# Reading a protease surface: worked problems in minibinder design

The surface covered here belongs to the nickel-type superoxide dismutase maturation protease from Streptomyces. It is built mostly from loops rich in proline and glycine, with leucine and alanine adding greasy spots and arginine and glutamate adding charge. The binder is a 79-residue minibinder that meets this patch mainly with its first helix, helped by a loop and an edge strand. Every structure and every binding effect below is computed, not measured, and may be mistaken.

Target sequence: MGEQGRETRAPFGIAEVTGRSMYPTLRHGDQLLVHHGAELRPGDVAVLRHPLQQDLLIVKRLAEHRAGGWWVLGDNPDGEVVDSRAFGPVPDELVLARVRARYRPMLPGRRRTPLYVASWAVSALRPVSTDRSVSRRLRAR

Starting binder, the first parent sequence: MGYRLAVVVGGVWYFPPQIPKSDEEYVEALREVRRIMREELGIRSYRIEVFYIEDEESLRRALREIRRLARRYGLRLRR

Co-folded model of the target and the binder:
Amino acid sequence: MGEQGRETRAPFGIAEVTGRSMYPTLRHGDQLLVHHGAELRPGDVAVLRHPLQQDLLIVKRLAEHRAGGWWVLGDNPDGEVVDSRAFGPVPDELVLARVRARYRPMLPGRRRTPLYVASWAVSALRPVSTDRSVSRRLRAR
Amino acid sequence: MGYRLAVVVGGVWYFPPQIPKSDEEYVEALREVRRIMREELGIRSYRIEVFYIEDEESLRRALREIRRLARRYGLRLRR
Repeated sequence: MGEQGRETRAPFGIAEVTGRSMYPTLRHGDQLLVHHGAELRPGDVAVLRHPLQQDLLIVKRLAEHRAGGWWVLGDNPDGEVVDSRAFGPVPDELVLARVRARYRPMLPGRRRTPLYVASWAVSALRPVSTDRSVSRRLRAR
Repeated sequence: MGYRLAVVVGGVWYFPPQIPKSDEEYVEALREVRRIMREELGIRSYRIEVFYIEDEESLRRALREIRRLARRYGLRLRR
């Protein structure tokens, strides 16, 4: 999953979601408002640099902070998600920005009927919420 | 239980001496590998492979997989 965003001194940036690891929270093609330098808490969704693949950015939910790193999980329940269960905790310095909101563009090639446009307008821009239950579920296992 | 790291550069596998046994040691090992590769060697095109070792059988499986990948892609093993 790749993301493009500003890594400069600007506090906010835009990144694009590819892949399905955060479905249904995020979908392929979503554009993310990311907040650089934001305080990070368990349950937040964040953009991070993949710890093992040097030029890959990914988006995951922060589940638990562990000794200088974050255990991160994908939201997709379907079991094929590559996250900390495969690559371990992510060093703090590789967690780059908190995701605040997602914008979901109209699907290309879809007929733009009034019903579709109205549906899109209601749901295109949404905040991305902290889900603190992820850390409790991880511990309770 | 622990992690075994390998750094792969241009199809060549290098095995750093760090053998972390905890999540904390693993994070520190990743930091050190990334620092060395970028700051000391100036190498930016590489990846890290990680094998989670629970016991001796897991170690044997990891070594078989490393050898399989090396043969399939014509990679040369160092160490």

On the target, the patch comprises Arg49, the loop Pro51 to Asp55, the turn at Arg66 to Gly68, and the stretch from Phe87 to Leu94. On the binder, helix 1 supplies Asp23, Glu24, Tyr26, Val27, Leu30, Arg31 and Arg34; Tyr46 sits in a loop, and Ile48 and Val50 lie on strand 4. Each problem changes the current parent sequence.

## The start of helix 1 and the edge strand

The candidate carries D23Y, E24D and R44K. In the parent, binder Asp23 forms a salt bridge with target Arg66 and touches Pro89, Glu24 lies against target Ala67, and Arg44, in a loop, only grazes target Gln54 and Asp55. Is complex formation with the target favoured or disfavoured by D23Y, E24D and R44K together?

Prediction: Disfavoured. The parent sequence stays. The model settles on no reliable arrangement, so new contacts cannot be read. A likely contributor is D23Y, which removes the negative charge facing Arg66, but the three substitutions are not separated.

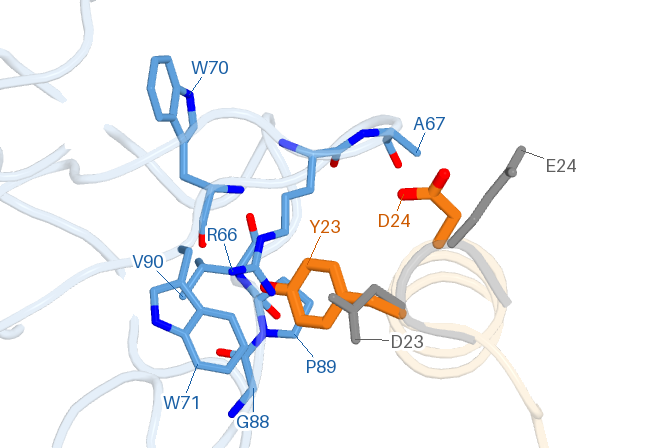
D23Y and E24D, with the variant laid onto the earlier design's pose, near target Arg66, Ala67 and Pro89 (old side chains gray, new ones orange, target blue). In every panel, a dashed line is a polar contact in that particular model; the discussion ignores those that don't recur across predictions.

The next candidate combines Y3S, on strand 1, with I48L, on strand 4. Binder Tyr3 brushes target Pro89. Ile48 pairs backbone to backbone with target Leu52 and covers it with its side chain. Would swapping the parent sequence for the Y3S, I48L variant improve our hit against the target?

Prediction: No, it's a lateral change. The parent sequence stays. Leu48 keeps both contacts with Leu52, while Ser3 has no lasting contact. Binder Tyr52 gains a hydrogen bond to the backbone of target Ala86. Leucine probably substitutes well because it is as greasy as isoleucine and the same size.

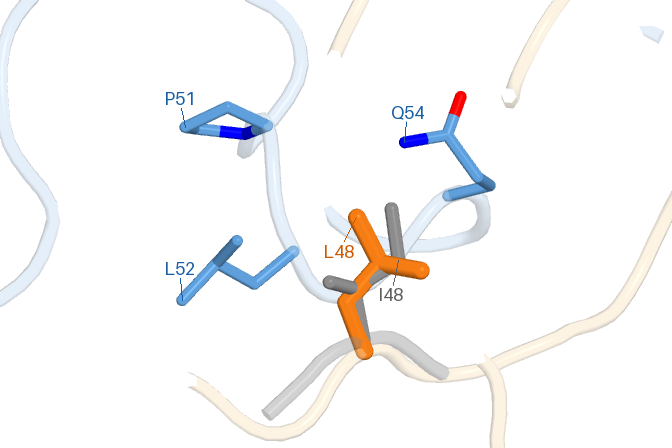
I48L beside target Pro51, Leu52 and Gln54.

Now take D23E, Y26I and V27I, all on helix 1. Asp23 pairs with target Arg66; Tyr26 hydrogen-bonds to the backbone of target Phe87 and lies against Gly88 and Pro89; Val27 fits against target Pro89 and Pro91. Would D23E, Y26I and V27I help or hurt the interaction with the target?

Prediction: Hurt, and by a large margin. The parent sequence stays. No dependable pose emerges. Y26I plausibly matters, since isoleucine has no polar group with which to replace tyrosine's hydrogen bond, though the blame cannot be divided.

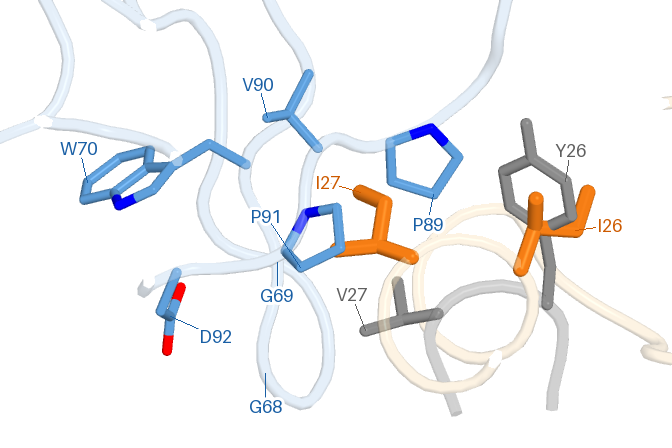
Y26I and V27I, with the variant laid onto the earlier design's pose, near target Gly68, Pro89 and Pro91.

## The loop and strand near Gln54

This candidate pairs D23E with Y46M. Asp23 again bridges to target Arg66 and touches Pro89. Tyr46, in the binder's loop, hydrogen-bonds to target Gln54 and lies against it. State whether D23E with Y46M is favourable or unfavourable for binding.

Prediction: Neither; it looks neutral. The parent sequence stays. Glu23 keeps the salt bridge and the Pro89 contact, as expected from a side chain of the same charge. Met46 meets Gln54 through a backbone-to-backbone hydrogen bond instead. Around them, binder Arg34 trades its bond with Gln54 for bonds to the backbones of target His50 and Pro51, Arg31 reaches Pro91, and Tyr26 leaves Gly88.

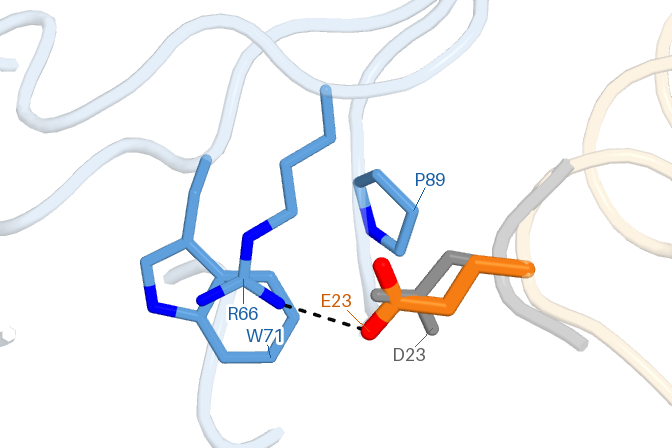
D23E facing target Arg66, Trp71 and Pro89.

The next candidate has E24F on helix 1 and R47K on strand 4. Glu24 lies against target Ala67, and Arg47 makes slight contact with target Leu52. Is complex formation with the target favoured or disfavoured by E24F and R47K?

Prediction: Neither; formation is unaffected. The parent sequence stays. Phe24 still covers Ala67 and Lys47 still grazes Leu52. Ala67 is small and nonpolar, so it probably asks little of its neighbour beyond contact.

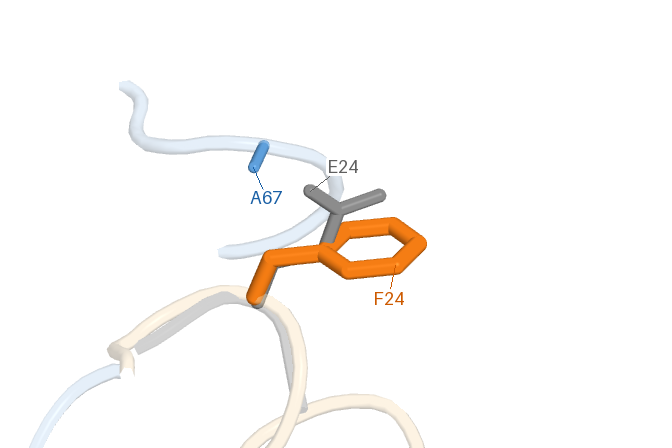
E24F beside target Ala67.

Consider R34D with Y46N. Binder Arg34 hydrogen-bonds to target Gln54 and touches Leu94, yet sits near Arg49, which has the same charge. Tyr46 bonds to Gln54 and covers it. Would swapping the parent sequence for the R34D, Y46N variant improve our hit against the target?

Prediction: No, a setback. The parent sequence stays. The modelled interface is too uncertain to yield contacts. Both new side chains are shorter, so reach toward Gln54 is probably lost, but which substitution costs more is unknown.

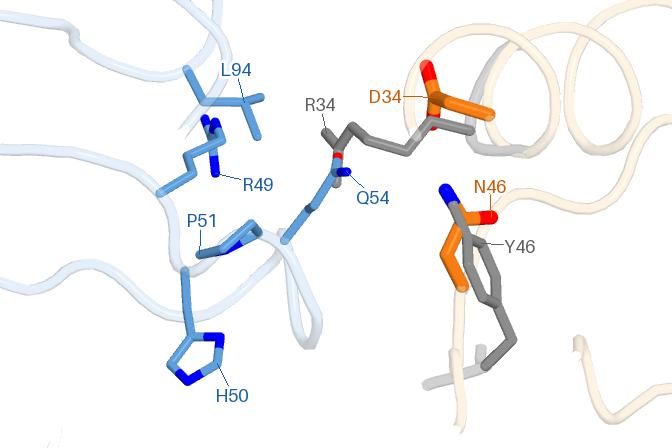
Y46N and R34D near target Arg49, Gln54 and Leu94.

## The middle of helix 1

Here Y3F joins L30H. Tyr3 only skims target Pro89, while Leu30, on helix 1, lies against target Pro91. Would Y3F and L30H help or hurt the interaction with the target?

Prediction: Hurt. The parent sequence stays. No trustworthy contacts are modelled. Histidine is more polar than leucine and probably suits the greasy face of Pro91 less well, although Y3F is not tested apart from it.

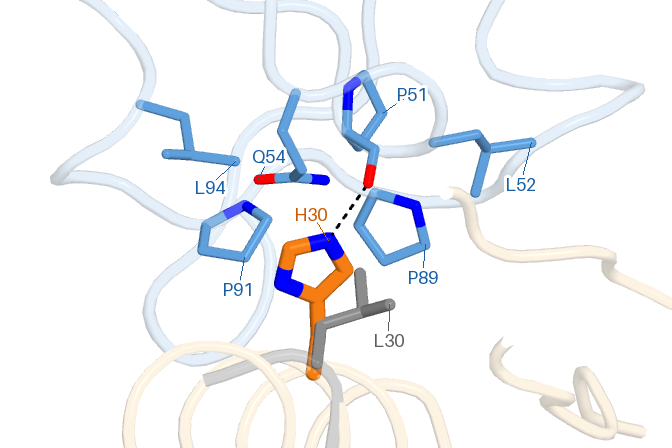
L30H near target Pro51, Pro89, Pro91 and Leu94.

Next come D23I and R31Y. Asp23 holds its salt bridge with target Arg66. Arg31 forms another with target Glu93 and hydrogen-bonds to the backbone of Gly68. State whether D23I with R31Y is favourable or unfavourable for binding.

Prediction: Unfavourable, strongly so. The parent sequence stays. The pose is unreliable. Both substitutions remove a charge that has an opposite partner on the target, which probably weakens the interface; their shares cannot be told apart.

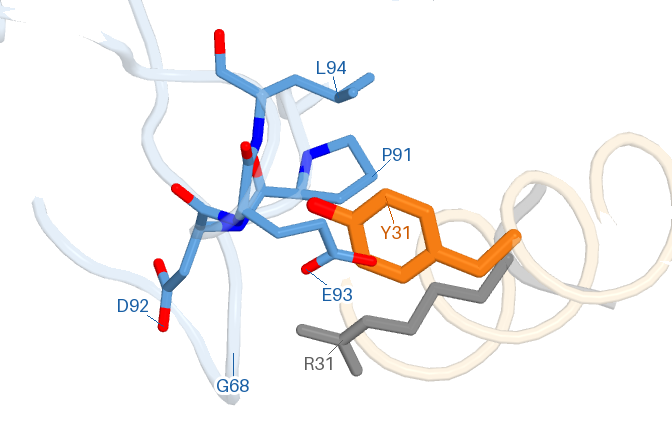
R31Y, with the variant laid onto the earlier design's pose, near target Gly68, Pro91 and Glu93.

The following candidate carries D23Y and R31L. The parent contacts are the same: Asp23 with target Arg66 and Pro89, Arg31 with target Gly68 and Glu93. Is complex formation with the target favoured or disfavoured by D23Y and R31L?

Prediction: Disfavoured. The parent sequence stays. Again no pose is firm enough to read. Two charge pairings are given up at once, a plausible cost, but the pair does not show whether either substitution alone is harmful.

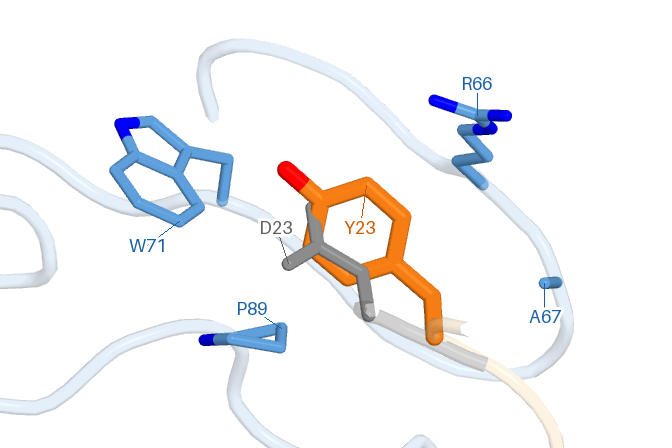
D23Y near target Arg66, Ala67, Trp71 and Pro89.

Now V27A is combined with R34S. Val27 fills space against target Pro89 and Pro91; Arg34 bonds to target Gln54, touches Leu94 and lies near Arg49. Would swapping the parent sequence for the V27A, R34S variant improve our hit against the target?

Prediction: No, a severe setback. The parent sequence stays. The model finds no dependable interface. Alanine and serine are both smaller than the residues they replace, so lost contact area is a reasonable suspicion at either position.

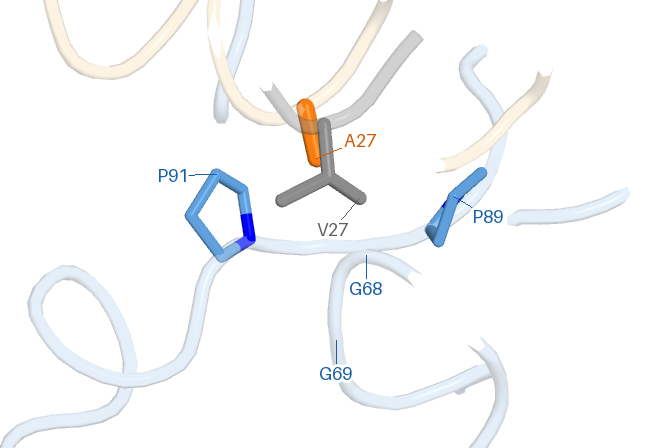
V27A near target Gly68, Gly69, Pro89 and Pro91.

## Helix 1 and strand 4 side by side

This candidate has R34E and I48M. Arg34 has the contacts just described, and Ile48 pairs with and covers target Leu52. Would R34E and I48M help or hurt the interaction with the target?

Prediction: Neither, really. The parent sequence stays. Glu34 lies against Gln54, and Met48 keeps both Leu52 contacts, probably because it too is greasy. Binder Tyr46, however, loses its contacts with Gln54. Reversing the charge at position 34 is therefore tolerated in this pairing.

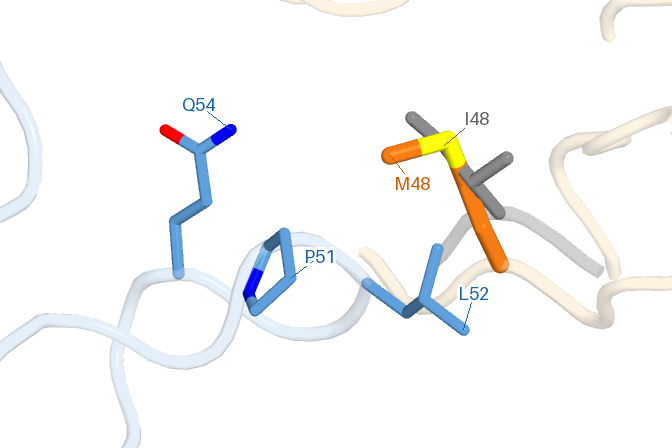
I48M beside target Pro51, Leu52 and Gln54.

Consider Y26F with V27A. Tyr26 bonds to the backbone of target Phe87 and touches Gly88 and Pro89; Val27 touches Pro89 and Pro91. State whether Y26F with V27A is favourable or unfavourable for binding.

Prediction: Unfavourable, by a wide margin. The parent sequence stays. No firm pose results. Phenylalanine keeps the ring but lacks the hydroxyl, so the hydrogen bond to Phe87 cannot be remade by that side chain. V27A also trims bulk, and the two effects remain entangled.

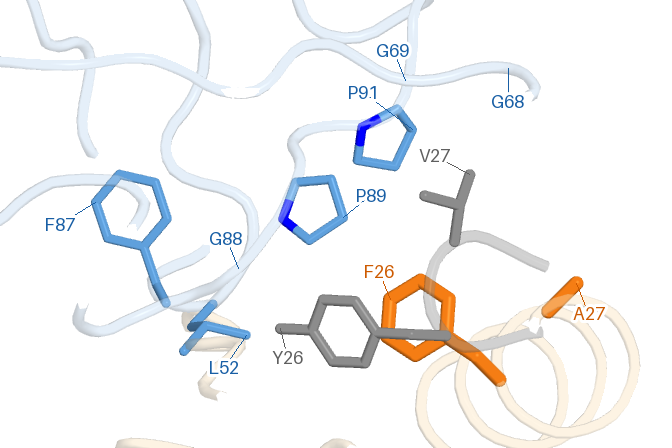
Y26F and V27A, with the variant laid onto the earlier design's pose, near target Phe87, Gly88, Pro89 and Pro91.

## Around Glu93, Gly88 and Arg49

Here R31L meets F51Y. Arg31 forms the salt bridge with target Glu93 and the bond to Gly68's backbone. Phe51, on strand 4, has no lasting contact with the target. Is complex formation with the target favoured or disfavoured by R31L and F51Y?

Prediction: Favoured. This candidate becomes the parent sequence. Leu31 lies against target Pro91 and Glu93, and Tyr51 still touches nothing lasting. Greasy contact with Pro91 may repay the lost charge pairing, but F51Y could also contribute, and R31L fares poorly beside D23Y.

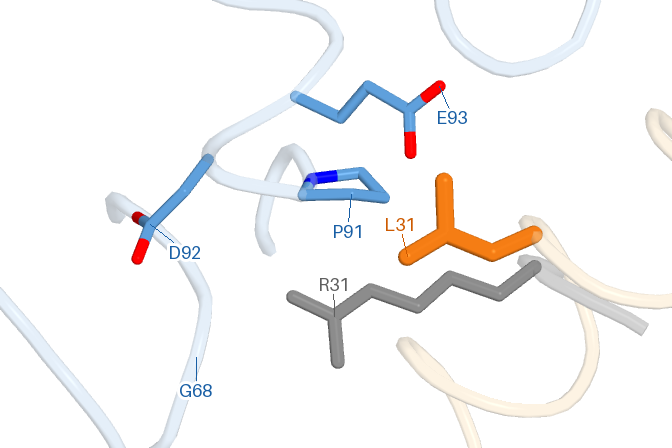
R31L near target Gly68, Pro91 and Glu93.

From this new parent, take Y26S and V27I. Tyr26 still bonds to target Phe87 and touches Gly88 and Pro89; Val27 still touches Pro89 and Pro91. Would swapping the parent sequence for the Y26S, V27I variant improve our hit against the target?

Prediction: No, a setback. The R31L, F51Y parent stays. Ile27 keeps both proline contacts, while Ser26 makes none that last. Binder Arg34 gains a salt bridge with Glu93, and Tyr46 a backbone-to-backbone bond with Gln54. The small serine probably leaves tyrosine's place unfilled, and the gains do not make up the difference.

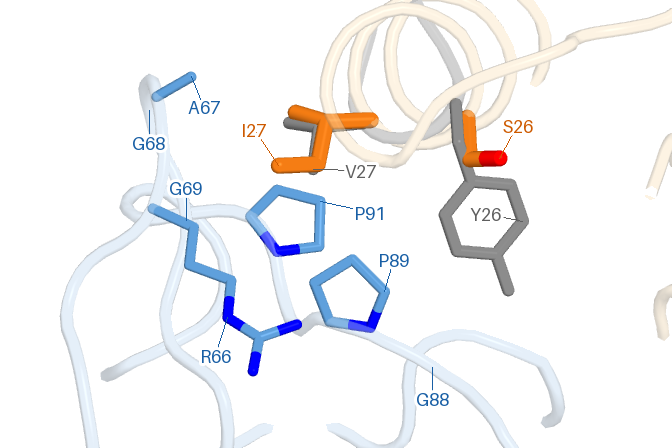
V27I and Y26S near target Ala67, Gly88, Pro89 and Pro91.

The next candidate carries P20L, on strand 3, and R34Q. Pro20 has no lasting target contact. In this parent Arg34 touches target Leu94 and lies near like-charged Arg49. Would P20L and R34Q help or hurt the interaction with the target?

Prediction: Help, and greatly. This candidate becomes the parent sequence. Gln34 makes only light contact with Arg49, Gln54 and Leu94. Binder Leu30 now also reaches Pro51, and its backbone hydrogen-bonds to Gln54. Asp23 loses its bridge to Arg66, and binder Arg38 comes near Arg49. Removing a positive charge beside Arg49 may ease repulsion, but P20L is not isolated, and other uncharged or acidic choices at position 34 bring no gain in their own pairings.

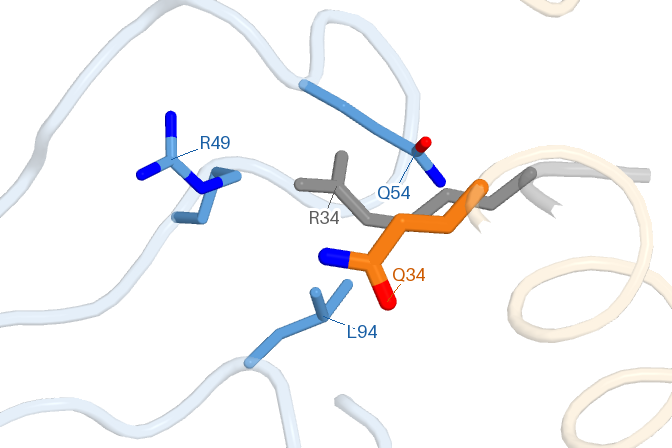
R34Q near target Arg49, Gln54 and Leu94.

## The proline face and the positions beyond it

Now Y26M joins L30Y. Tyr26 bonds to the backbone of target Phe87 and touches Phe87, Gly88 and Pro89. Leu30 lies against target Pro51 and Pro91, with its backbone bonded to Gln54. State whether Y26M with L30Y is favourable or unfavourable for binding.

Prediction: Unfavourable, strongly. The parent sequence, now with P20L and R34Q, stays. The pose is not credible enough for contacts. Methionine cannot replace the tyrosine hydroxyl's hydrogen bond, a likely cost, while the bulkier Tyr30 may add its own.

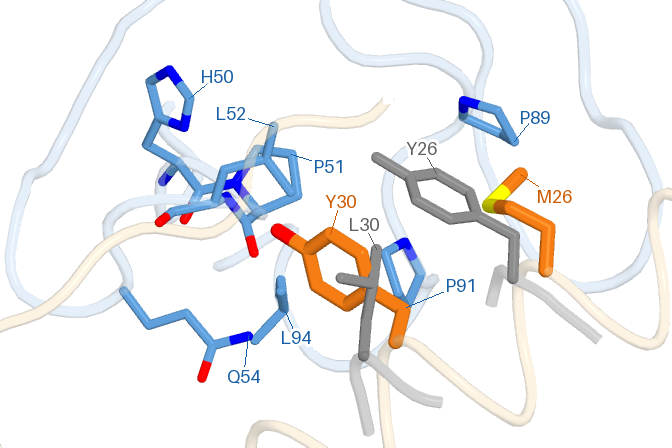
L30Y and Y26M, with the variant laid onto the earlier design's pose, near target Pro51, Gln54, Pro89 and Pro91.

This candidate has V27L and L31F. Val27 touches target Pro89 and Pro91, and Leu31 touches Pro91 and Glu93. Is complex formation with the target favoured or disfavoured by V27L and L31F?

Prediction: Strongly disfavoured. The parent sequence stays. No reliable arrangement appears. Both new side chains are larger yet still greasy, so crowding is a possible cause, unproven at either position.

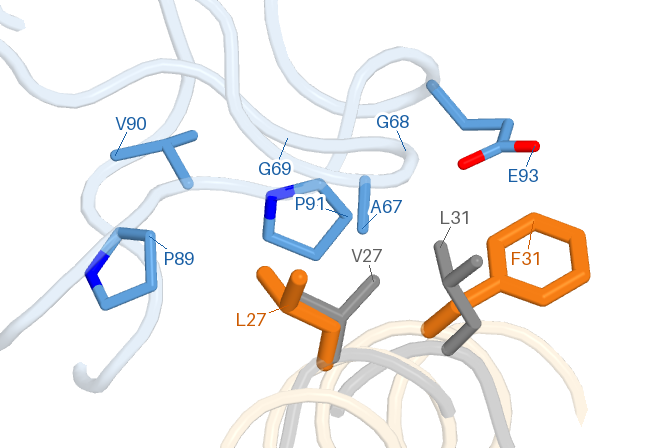
V27L and L31F near target Gly68, Pro89, Pro91 and Glu93.

Consider E49L and Y52E on strand 4 with Y73K on helix 2. None of the three original residues has a lasting target contact. Would swapping the parent sequence for the E49L, Y52E, Y73K variant improve our hit against the target?

Prediction: Yes, an improvement. This candidate becomes the parent sequence. Leu49, Glu52 and Lys73 also make no lasting contact, so the interface does not explain the gain, nor can it be assigned to one substitution.

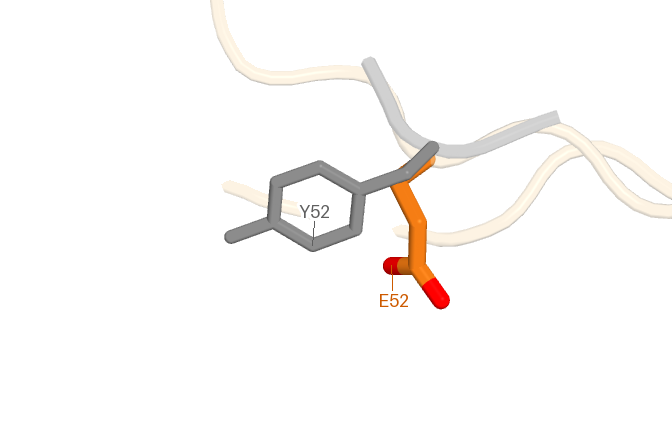
Y52E on the binder, with no target residue close enough to be drawn.

The overall best design is this last parent, predicted to bind far better than the starting sequence. It carries P20L, R31L, R34Q, E49L, F51Y, Y52E and Y73K.

Final binder: MGYRLAVVVGGVWYFPPQILKSDEEYVEALLEVQRIMREELGIRSYRILVYEIEDEESLRRALREIRRLARRKGLRLRR

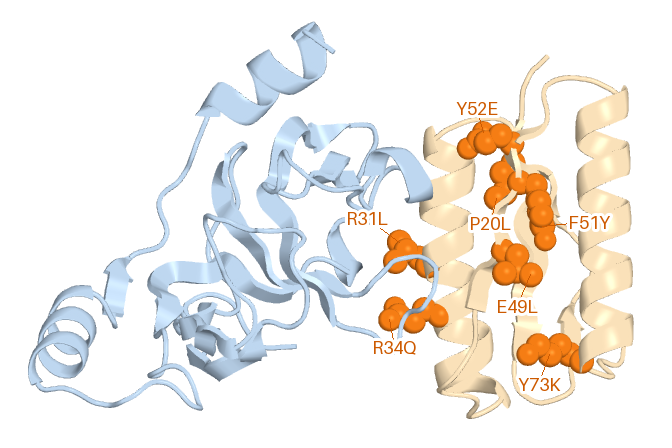
The whole final complex, with the target pale blue, the binder pale orange, and side chains that differ from the start shown as orange spheres.

## What this target wants from a binder

The predictions favor a helix that sets greasy, well-sized side chains against target Pro89, Pro91 and Pro51. Binder Val27 and Leu30 do this in the final model. Every change at either position accompanies a predicted loss, always with a partner substitution, so keeping both is the cautious choice.

Tyr26 deserves the same care. It combines contact at Gly88 and Pro89 with a hydrogen bond to Phe87's backbone, and isoleucine, phenylalanine, serine and methionine all appear in losing combinations. At position 31, leucine is favored in the final context, touching Pro91, Glu93 and Leu94, though its benefit depends on its companions.

Near Arg49, an extra positive charge at position 34 looks dispensable. Glutamine sits in the large gain, glutamate is neutral with I48M, and aspartate and serine fall in losing pairs. At position 23, an acidic residue is the safer option: glutamate can keep the bridge to Arg66, while tyrosine and isoleucine occur only in losses. Even so, the final model lacks that bridge, so it is not indispensable.

The edge strand needs a greasy residue at position 48 to cover Leu52, and isoleucine, leucine and methionine all serve. Position 24 accepts phenylalanine against Ala67. Tyr46 suits Gln54, but methionine is tolerated there. What the predictions advise against is disturbing Tyr26, Val27 or Leu30 in combination with other changes, or putting uncharged residues at position 23. Substitutions away from the interface can still accompany gains, for reasons the contacts do not reveal.